# Designing a nanobody against regulatory protein RecX from Phycisphaerae bacterium

Target sequence: MIAKIQLGEVKQECFDAAIRLLESRLHSRAELQRKLGRKEFGGVVIGAVLDDLTRLNYIDDARFAATKALTAAQRKQHGPRRAMLELAKAGVTGETARRAVENVYEVTDSLFIARQLAQKRAERLRKLDPIVARRRLAGMLLRRGFEYETIRPVIDEVLGDVQDGTSSD

Starting nanobody, numbered sequentially along the chain: QVQLQESGGGLVQPGGSLRLSCAASGSISSDYAMGWYRQAPGKQREPVAISYPGGSTSYAEPVKGRFTISRDNAQNKVYLQMNSLKPEDTAVYYCWLLILSNVLLSWGQGTQVTVSS

This is the structural model for those sequences.
């Protein structure tokens, strides 16, 4: 009797802690497992709480992945490689992460995002040596997770082609 | 299952306006993004406008200041108000919807917009 009551109380405390975390933002299952572990709940209790939260639709890694990928594209202006990395840091990998990134970046086109980033910087970059400007813009886009196939045409569009005989002193 | 139906396309003179509608049918119990792509003859599809969950929007550079995306969440509709239309806006316009809870991407069948004298 007392042991059953104490176990039920610990599970309820873990559930309440998870709900408080979810009130601030969406979490992946892995994020909640890590944070609840740091609050020193036992693994069996955490697993039971996470299963309950999944059944009740409080957590869903597919929804988490799609929301995080969409935020990466919209707010952070990240390319798909960076979105995959950030999902992996949150413990979402494999088909769940790949499907979310693929579907999000199909409608938020990498070229579209990279072009907007480059256009914001175009006036300042055009004042630099053309080779330096192209290298700087390429580095910025690469760090944001865009692929070369996206980066090159965006740079050519925004900064122009240096193949037209620009002198290098 | 979510089905999308575009309407509001047609023939318009340069400088004119059109308002496209996209109605989503079926059950949607999650946050979603909606938007528009277009495809001109002989070209690949390109993005036009996006309405994100929470109300933010994004626009392709050629349409900024001329097009406005908006939505009616009560009817699960999205609109594209197209002003100051140019011949280069001639295309089939496709609505799309991305449901976040199951990462379901749906496309409409498209509506023709023709801008010519």
């Amino acid at each position: 009797m007392i042991a059953k009551i104490q176990l039920g109380e610990v599970k309820q405390e873990c559930f309440d802690a998870a709900i408080r975390l979810l009130e601030s933002r969406l979490h992946s299952r892995a994020e909640l497992q890590r944070k609840l572990g740091r609050k020193e709940f036992g693994g069996v209790v955490i697993g039971a709480v996470l299963d309950d939260l999944t059944r009740l639709n409080y957590i869903d890694d597919a929804r988490f992945a799609a929301t995080k990928a969409l935020t990466a594209a919209q707010r952070k202006q990240h390319g798909p490689r960076r979105a995959m990395l950030e999902l992996a840091k949150a413990g979402v990998t494999g088909e769940t992460a790949r499907r979310a990134v693929e579907n999000v970046y199909e409608v938020t086109d990498s070229l579209f995002i990279a072009r907007q980033l480059a256009q914001k910087r175009a006036e300042r970059l055009r004042k630099l040596d053309p080779i330096v400007a192209r290298r700087r813009l390429a580095g910025m886009l690469l760090r944001r997770g865009f692929e070369y196939e996206t980066i090159r045409p965006v740079i050519d569009e925004v900064l122009g082609d240096v193949q037209d005989g620009t002198s290098s002193d | 299952q979510v089905q999308l139906q575009e309407s509001g396309g047609g023939l318009v003179q340069p400088g004119g306006s059109l308002r496209l509608s996209c109605a989503a049918s079926g059950s949607i119990s999650s946050d979603y993004a909606m938007g528009w792509y277009r495809q001109a003859p002989g070209k690949q599809r390109e993005p036009v406008a996006i309405s994100y969950p929470g109300g933010s929007t994004s626009y392709a550079e050629p349409v900024k200041g001329r097009f406005t995306i908006s939505r009616d969440n009560a009817q699960n509709k999205v609109y594209l108000q197209m002003n100051s239309l140019k011949p280069e806006d001639t295309a089939v316009y496709y609505c799309w919807l991305l449901i976040l809870s199951n990462v379901l991407l749906s496309w409409g069948q498209g509506t023709q917009v023709t801008v010519s004298s």

All structures here are computer models, and every binding outcome is predicted from them rather than measured.

## The CDR2 edge and CDR3

What do Ser56Ile and Ser58Thr do in the nanobody's CDR2? Computed binding goes up, and the pair becomes the running best. Neither serine holds a steady contact, whereas Ile56 rests against the target's Gln74 and Thr58 grazes it. Framework Trp107 also gains a hydrogen bond to target Glu106. The added contact may explain the gain.

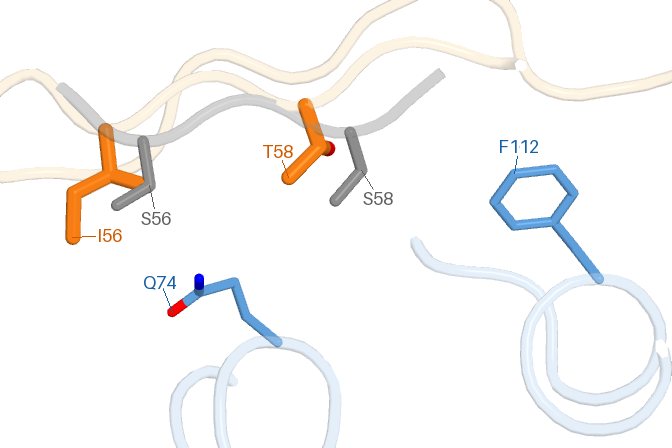
Ser56Ile and Ser58Thr near target Gln74 and Phe112, with old side chains gray, new ones orange and target residues blue. The close-ups each come from a single predicted structure, whose polar contacts are dashed; the text goes by what most predictions agree on, which may be fewer bonds.

How do Leu100Val and Leu104Val fare in CDR3? They are predicted to be harmful. Leu100 lies against target Ala66 and Leu70, but the shorter valine trades Leu70 for Arg63, suggesting that reach matters. Position 104 only skims target Arg99 either way, while binder Val103 loses its backbone hydrogen bond to that arginine.

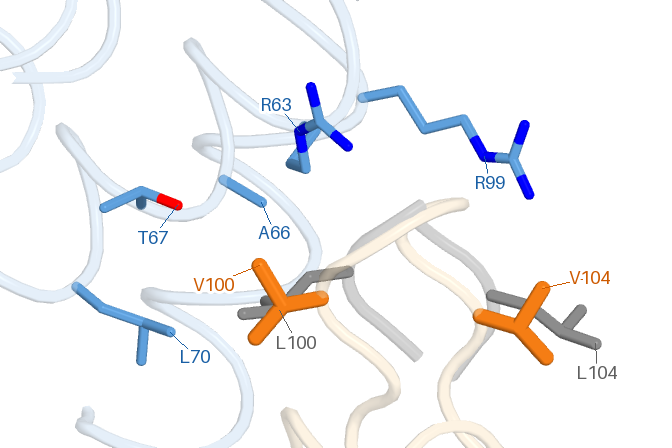
Leu100Val and Leu104Val with target Arg63, Ala66, Leu70 and Arg99.

What follows from Trp96Phe and Leu98Tyr in CDR3? Computed binding goes down sharply, and no reliable complex emerges. The original residues cover target Val107 and Val104, respectively. A smaller ring beside a bulkier, more polar neighbour may fit this greasy patch poorly.

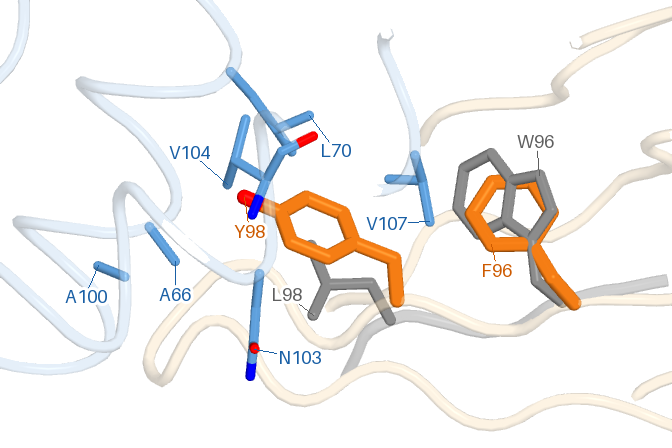
Trp96Phe and Leu98Tyr laid onto the earlier design's pose, near target Val104 and Val107.

What if Ile56Ser restores the serine, alongside Leu104Thr? This step is predicted to be helpful and gives a new running best, which keeps Thr58. Ser56 now hydrogen-bonds to target Gln74, whose amide suits a hydroxyl partner. Thr104 stays at the fringe of target Arg99, and binder Trp107 loses its bond to Glu106. Either mutation could be responsible.

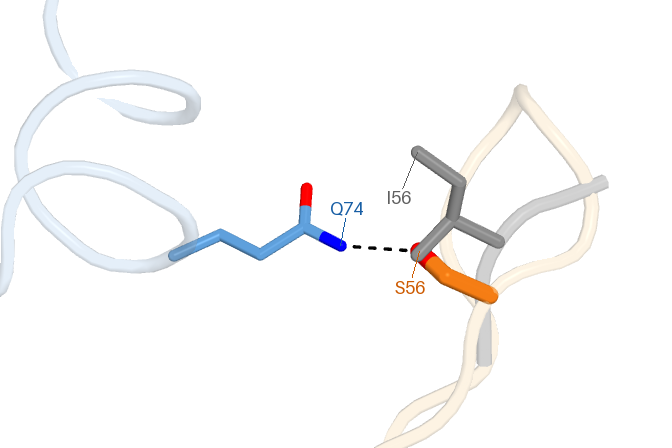
Ile56Ser beside target Gln74.

## Along the target's helices

How does the design respond to Pro53Val in CDR2 and Leu98Ile in CDR3? Computed binding goes down a long way. Ile98 still meets target Val104, but Val53 gives up the proline's contact with Leu70. Binder Ile50 shifts from Thr108 to Gln74, binder Leu100 shifts from Ala66 to Arg63, and Ser56 loses its hydrogen bond. Altered loop shapes may have unseated the nanobody.

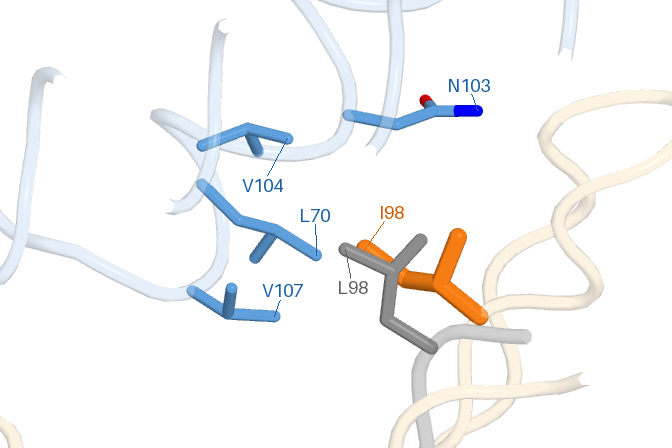
Leu98Ile with target Leu70, Asn103, Val104 and Val107.

What about Pro53Asn with Leu105Glu in CDR3? The pair is predicted to be very harmful, leaving the docking uncertain. In the running best, Pro53 touches target Leu70, and Leu105 lies over Glu106 and Val107. Both contacts would turn polar, and the new glutamate could repel Glu106.

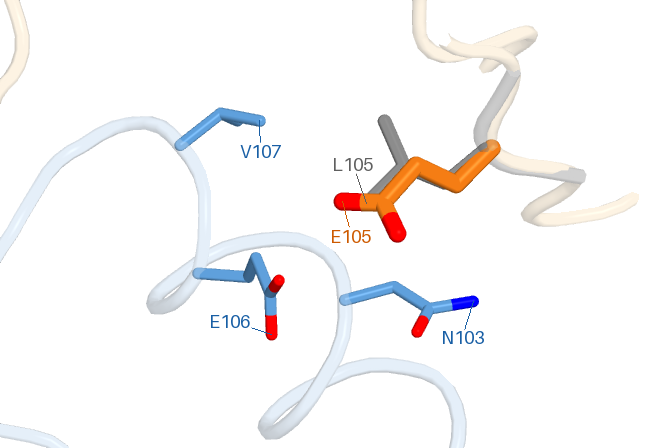
Leu105Glu laid onto the earlier design's pose, beside target Asn103, Glu106 and Val107.

Where do Val103Thr and Leu105Ala lead? Computed binding goes down steeply. Binder Val103 nestles among target Ala62, Ala66, Arg99, Ala100 and Asn103. Threonine keeps only the Ala66 and Ala100 packing and the backbone bond to Asn103, and the loop's backbone bonds to Arg99 disappear. Ala105 hardly reaches target Val107. Both changes remove nonpolar surface, which probably loosens CDR3.

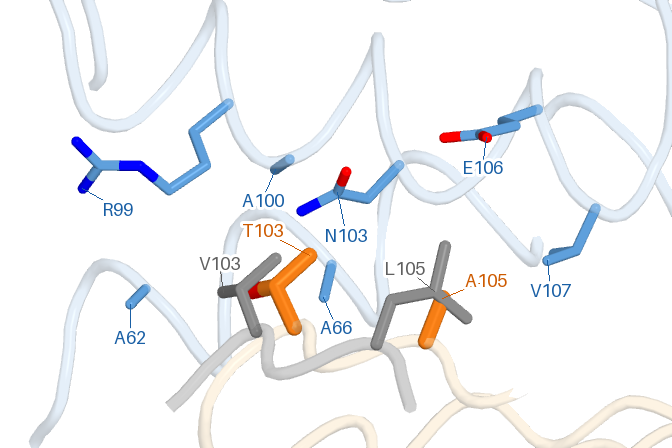
Val103Thr and Leu105Ala with target Ala62, Ala66, Arg99, Ala100, Asn103 and Val107.

## CDR2 and its neighbouring loops

What is the effect of Tyr52Trp in CDR2 with Ser101Thr in CDR3? The prediction is that they are harmful. Tryptophan keeps the tyrosine's contacts with target Leu70 and Gln74 and adds Thr108, while Thr101 presses on Arg63, which serine only brushes. However, binder Asn102 and Val103 lose contacts with Arg99, so the added bulk may displace the CDR3 tip.

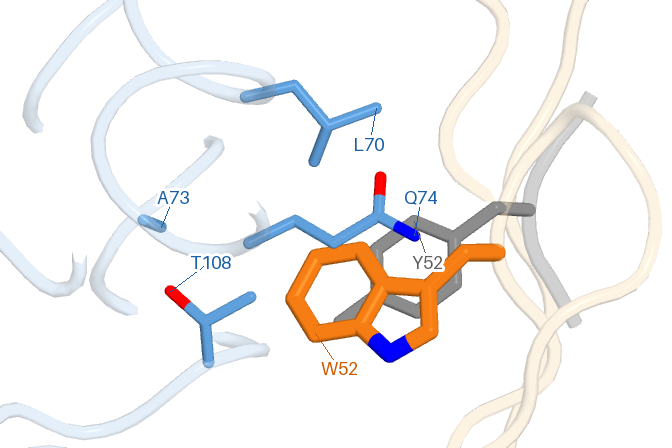
Tyr52Trp with target Leu70, Ala73, Gln74 and Thr108.

And Ile50Tyr in CDR2, paired with Ser101Gly? Computed binding goes down. Ile50 contacts target Thr108, and tyrosine extends this to Val107 and Phe112, with a hydrogen bond to the Val107 backbone. Gly101 remains peripheral. Framework Tyr37 switches its backbone partner from target Glu106 to Val107, and binder Val103 loses its bond to Asn103. Local gains may again come at the tip's expense.

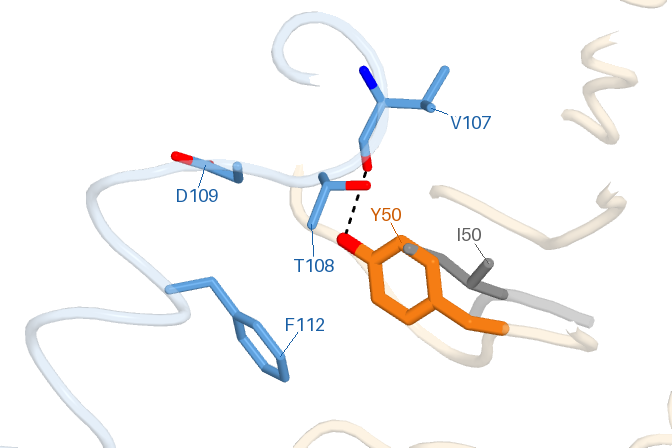
Ile50Tyr with target Val107, Thr108, Asp109 and Phe112.

How do Tyr52Arg and Tyr59Met turn out in CDR2? They are predicted to be strongly harmful. Arg52 abandons target Leu70 and Gln74 and sits near Arg75, where repulsion is likely. Met59 loses the tyrosine's faint contact with Phe112 and Gln116, and binder Ile50, Pro53 and Ser56 each lose a contact too.

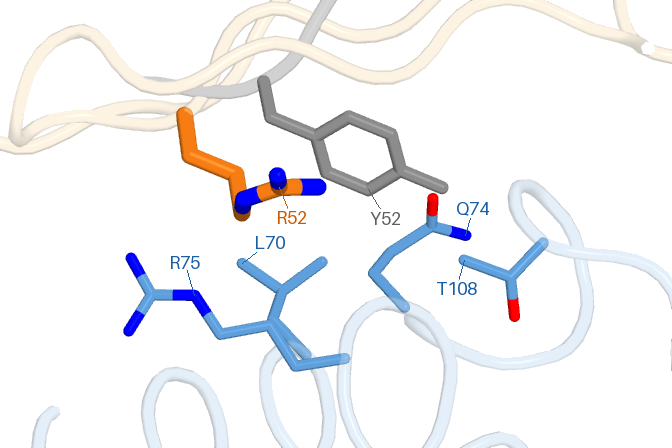
Tyr52Arg with target Leu70, Gln74, Arg75 and Thr108.

What happens when Tyr52Arg comes with Leu100Lys instead? Computed binding goes down heavily, and the nanobody cannot be placed with confidence. Both original residues cover target Leu70. Their positively charged replacements plausibly suit neither that leucine nor nearby Arg63 and Arg75.

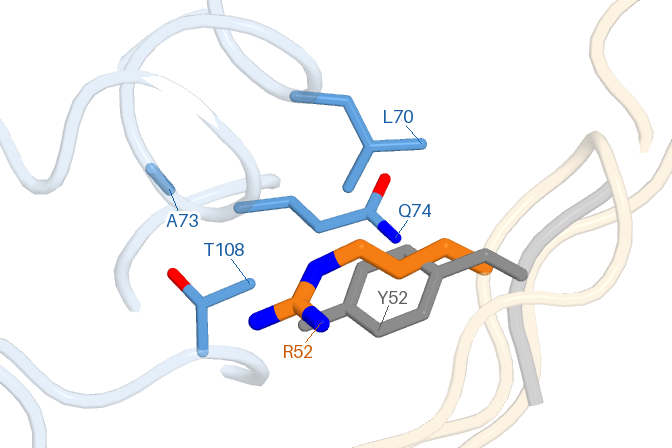
Tyr52Arg laid onto the earlier design's pose, near target Leu70, Ala73, Gln74 and Thr108.

What do Leu98Ala and Ser101Glu bring to CDR3? This step is predicted to be severely harmful, with no dependable arrangement to inspect. Alanine would remove much of the leucine's cover over target Val104. Glutamate would replace a serine bordering Asp60 and Arg63, so its charge could attract or repel.

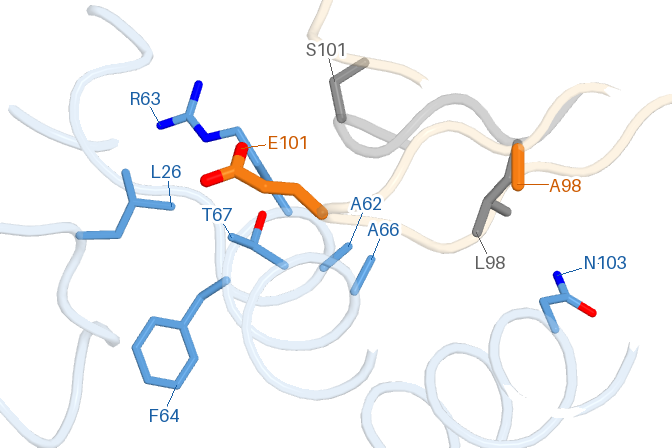
Leu98Ala and Ser101Glu laid onto the earlier design's pose, near target Ala62, Arg63, Ala66 and Asn103.

How does Tyr52Glu fare with Ala33Val in CDR1? The pair is predicted to be harmless, but without a clear gain it is not kept. Glu52 retains target Leu70, leaves Gln74 and forms a salt bridge with Arg75. Position 33 only grazes Leu70 either way. Binder Thr58 takes over hydrogen bonding to Gln74 from Ser56, while Pro53 and Leu100 lose Leu70. Charge pairing may offset the lost packing.

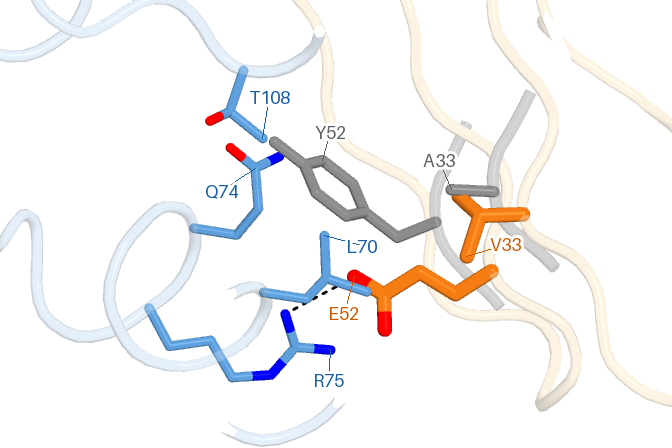
Tyr52Glu and Ala33Val with target Leu70, Gln74, Arg75 and Thr108.

## The two strands of CDR3

What comes of Leu100Trp and Leu105Phe? Computed binding goes down drastically, and the complex becomes uncertain. Leu100 sits on target Ala66 and Leu70, and Leu105 on Glu106 and Val107. The rings preserve hydrophobicity, so size or shape is the likelier problem.

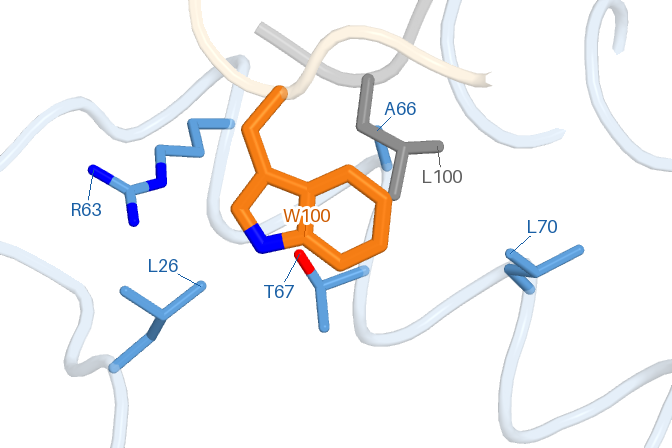
Leu100Trp with target Arg63, Ala66, Thr67 and Leu70.

What about Trp96Met together with Leu105Tyr? These are predicted to be very harmful, and the model offers no trustworthy placement. Both original residues meet target Val107. Methionine lacks tryptophan's broad face, and tyrosine may crowd the helix.

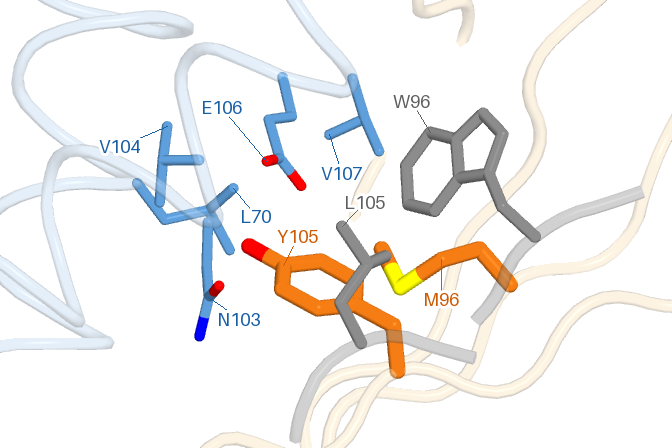
Trp96Met and Leu105Tyr with target Asn103, Val104, Glu106 and Val107.

How does Leu100Trp behave alongside Val103Tyr? Computed binding goes down by a wide margin, without a credible docking. Both original residues touch target Ala66, and the alanine-lined hollow around binder Val103 probably leaves little room for a ring.

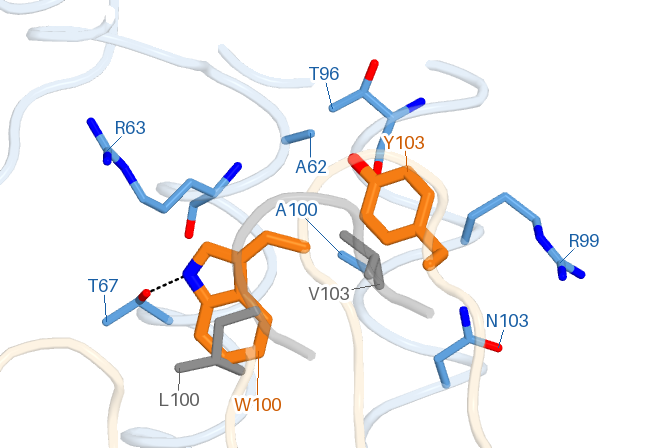
Leu100Trp and Val103Tyr with target Ala62, Arg63, Arg99, Ala100 and Asn103.

What do Asn102Gly and Leu105Val do? Computed binding goes up, making this the running best. Gly102 keeps the backbone hydrogen bond to target Arg99, although binder Val103 no longer leans on that residue. Val105 retains Glu106 and Val107 and adds Asn103. Framework Tyr37 gains a hydrogen bond to the Val107 backbone, and Trp107 regains its bond to Glu106. Glycine may ease the turn, or compact valine may let the framework settle closer.

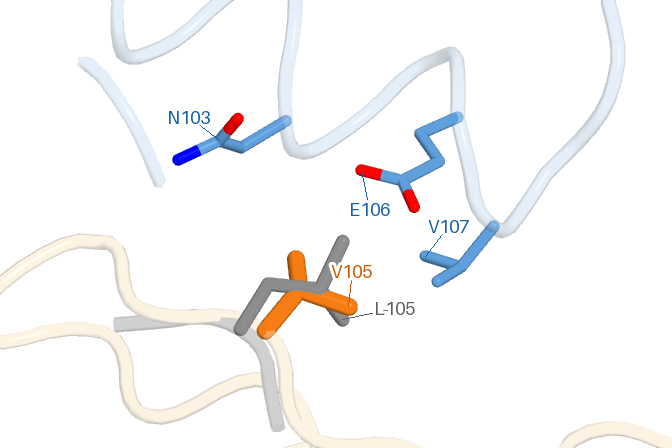
Leu105Val with target Asn103, Glu106 and Val107.

## The CDR2 rim

What changes with Ser56Gly and Thr58Ser? Computed binding stays about level, so the running best stands. Gly56 loses the hydrogen bond to target Gln74, while Ser58 brushes Phe112 where threonine has no steady contact. That bond therefore seems dispensable in this setting.

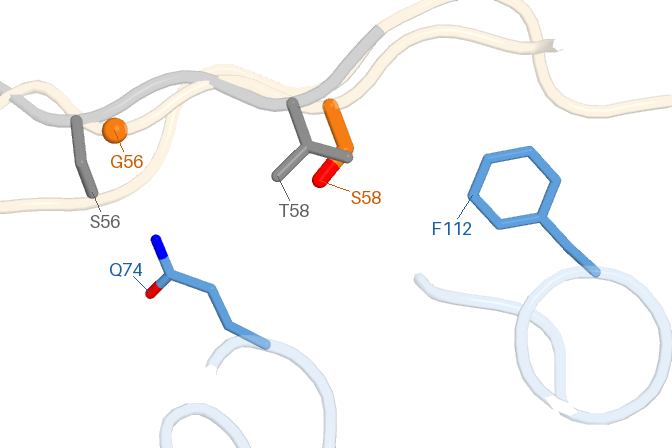
Ser56Gly and Thr58Ser with target Gln74 and Phe112.

## The whole interface

The best design overall carries Ser58Thr, Asn102Gly, Leu104Thr and Leu105Val. Its computed binding is far above that of the start, and its interface is modelled with confidence.

Final sequence: QVQLQESGGGLVQPGGSLRLSCAASGSISSDYAMGWYRQAPGKQREPVAISYPGGSTTYAEPVKGRFTISRDNAQNKVYLQMNSLKPEDTAVYYCWLLILSGVTVSWGQGTQVTVSS

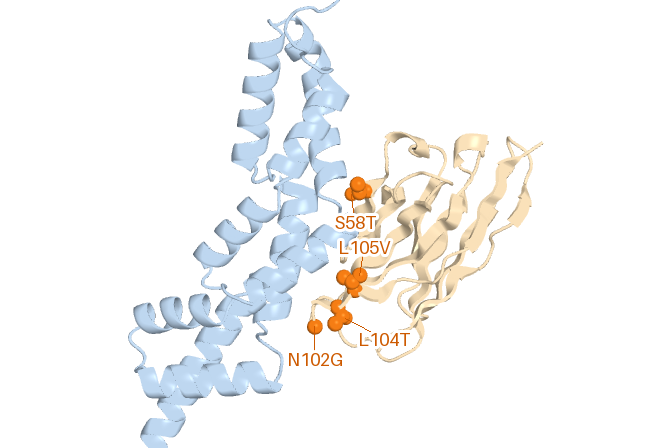
The final complex, with the target pale blue, the binder pale orange and side chains that differ from the start as orange spheres.

Because the mutations come in pairs, preferences at single positions are inferences. The predictions favor a nonpolar CDR3 core: Trp96 and Leu98 over target Val104 and Val107, Leu100 against Ala66, and Val103 among Ala62, Ala66 and Ala100. A compact valine suits binder position 105. The backbone at binder positions 102 and 103 bonds to target Arg99 and Asn103, with no side chain needed at 102.

Around this core, the predictions favor keeping framework Tyr37 and Trp107 for hydrogen bonds around target Glu106, and Pro47 and Ala60 against Phe112. In CDR2, Ile50 covers target Thr108, while Pro53 and Tyr52 cover Leu70. Glutamate appears tolerable at 52, and positions 56 and 58 accept small side chains.

The predictions argue against positive charge at binder positions 52 and 100, rings at 100, 103 and 105, and trimming 98 or 105 to alanine. They also discourage making the core more polar, replacing Trp96 or Pro53, and adding CDR2 bulk at the cost of CDR3's backbone hydrogen bonds.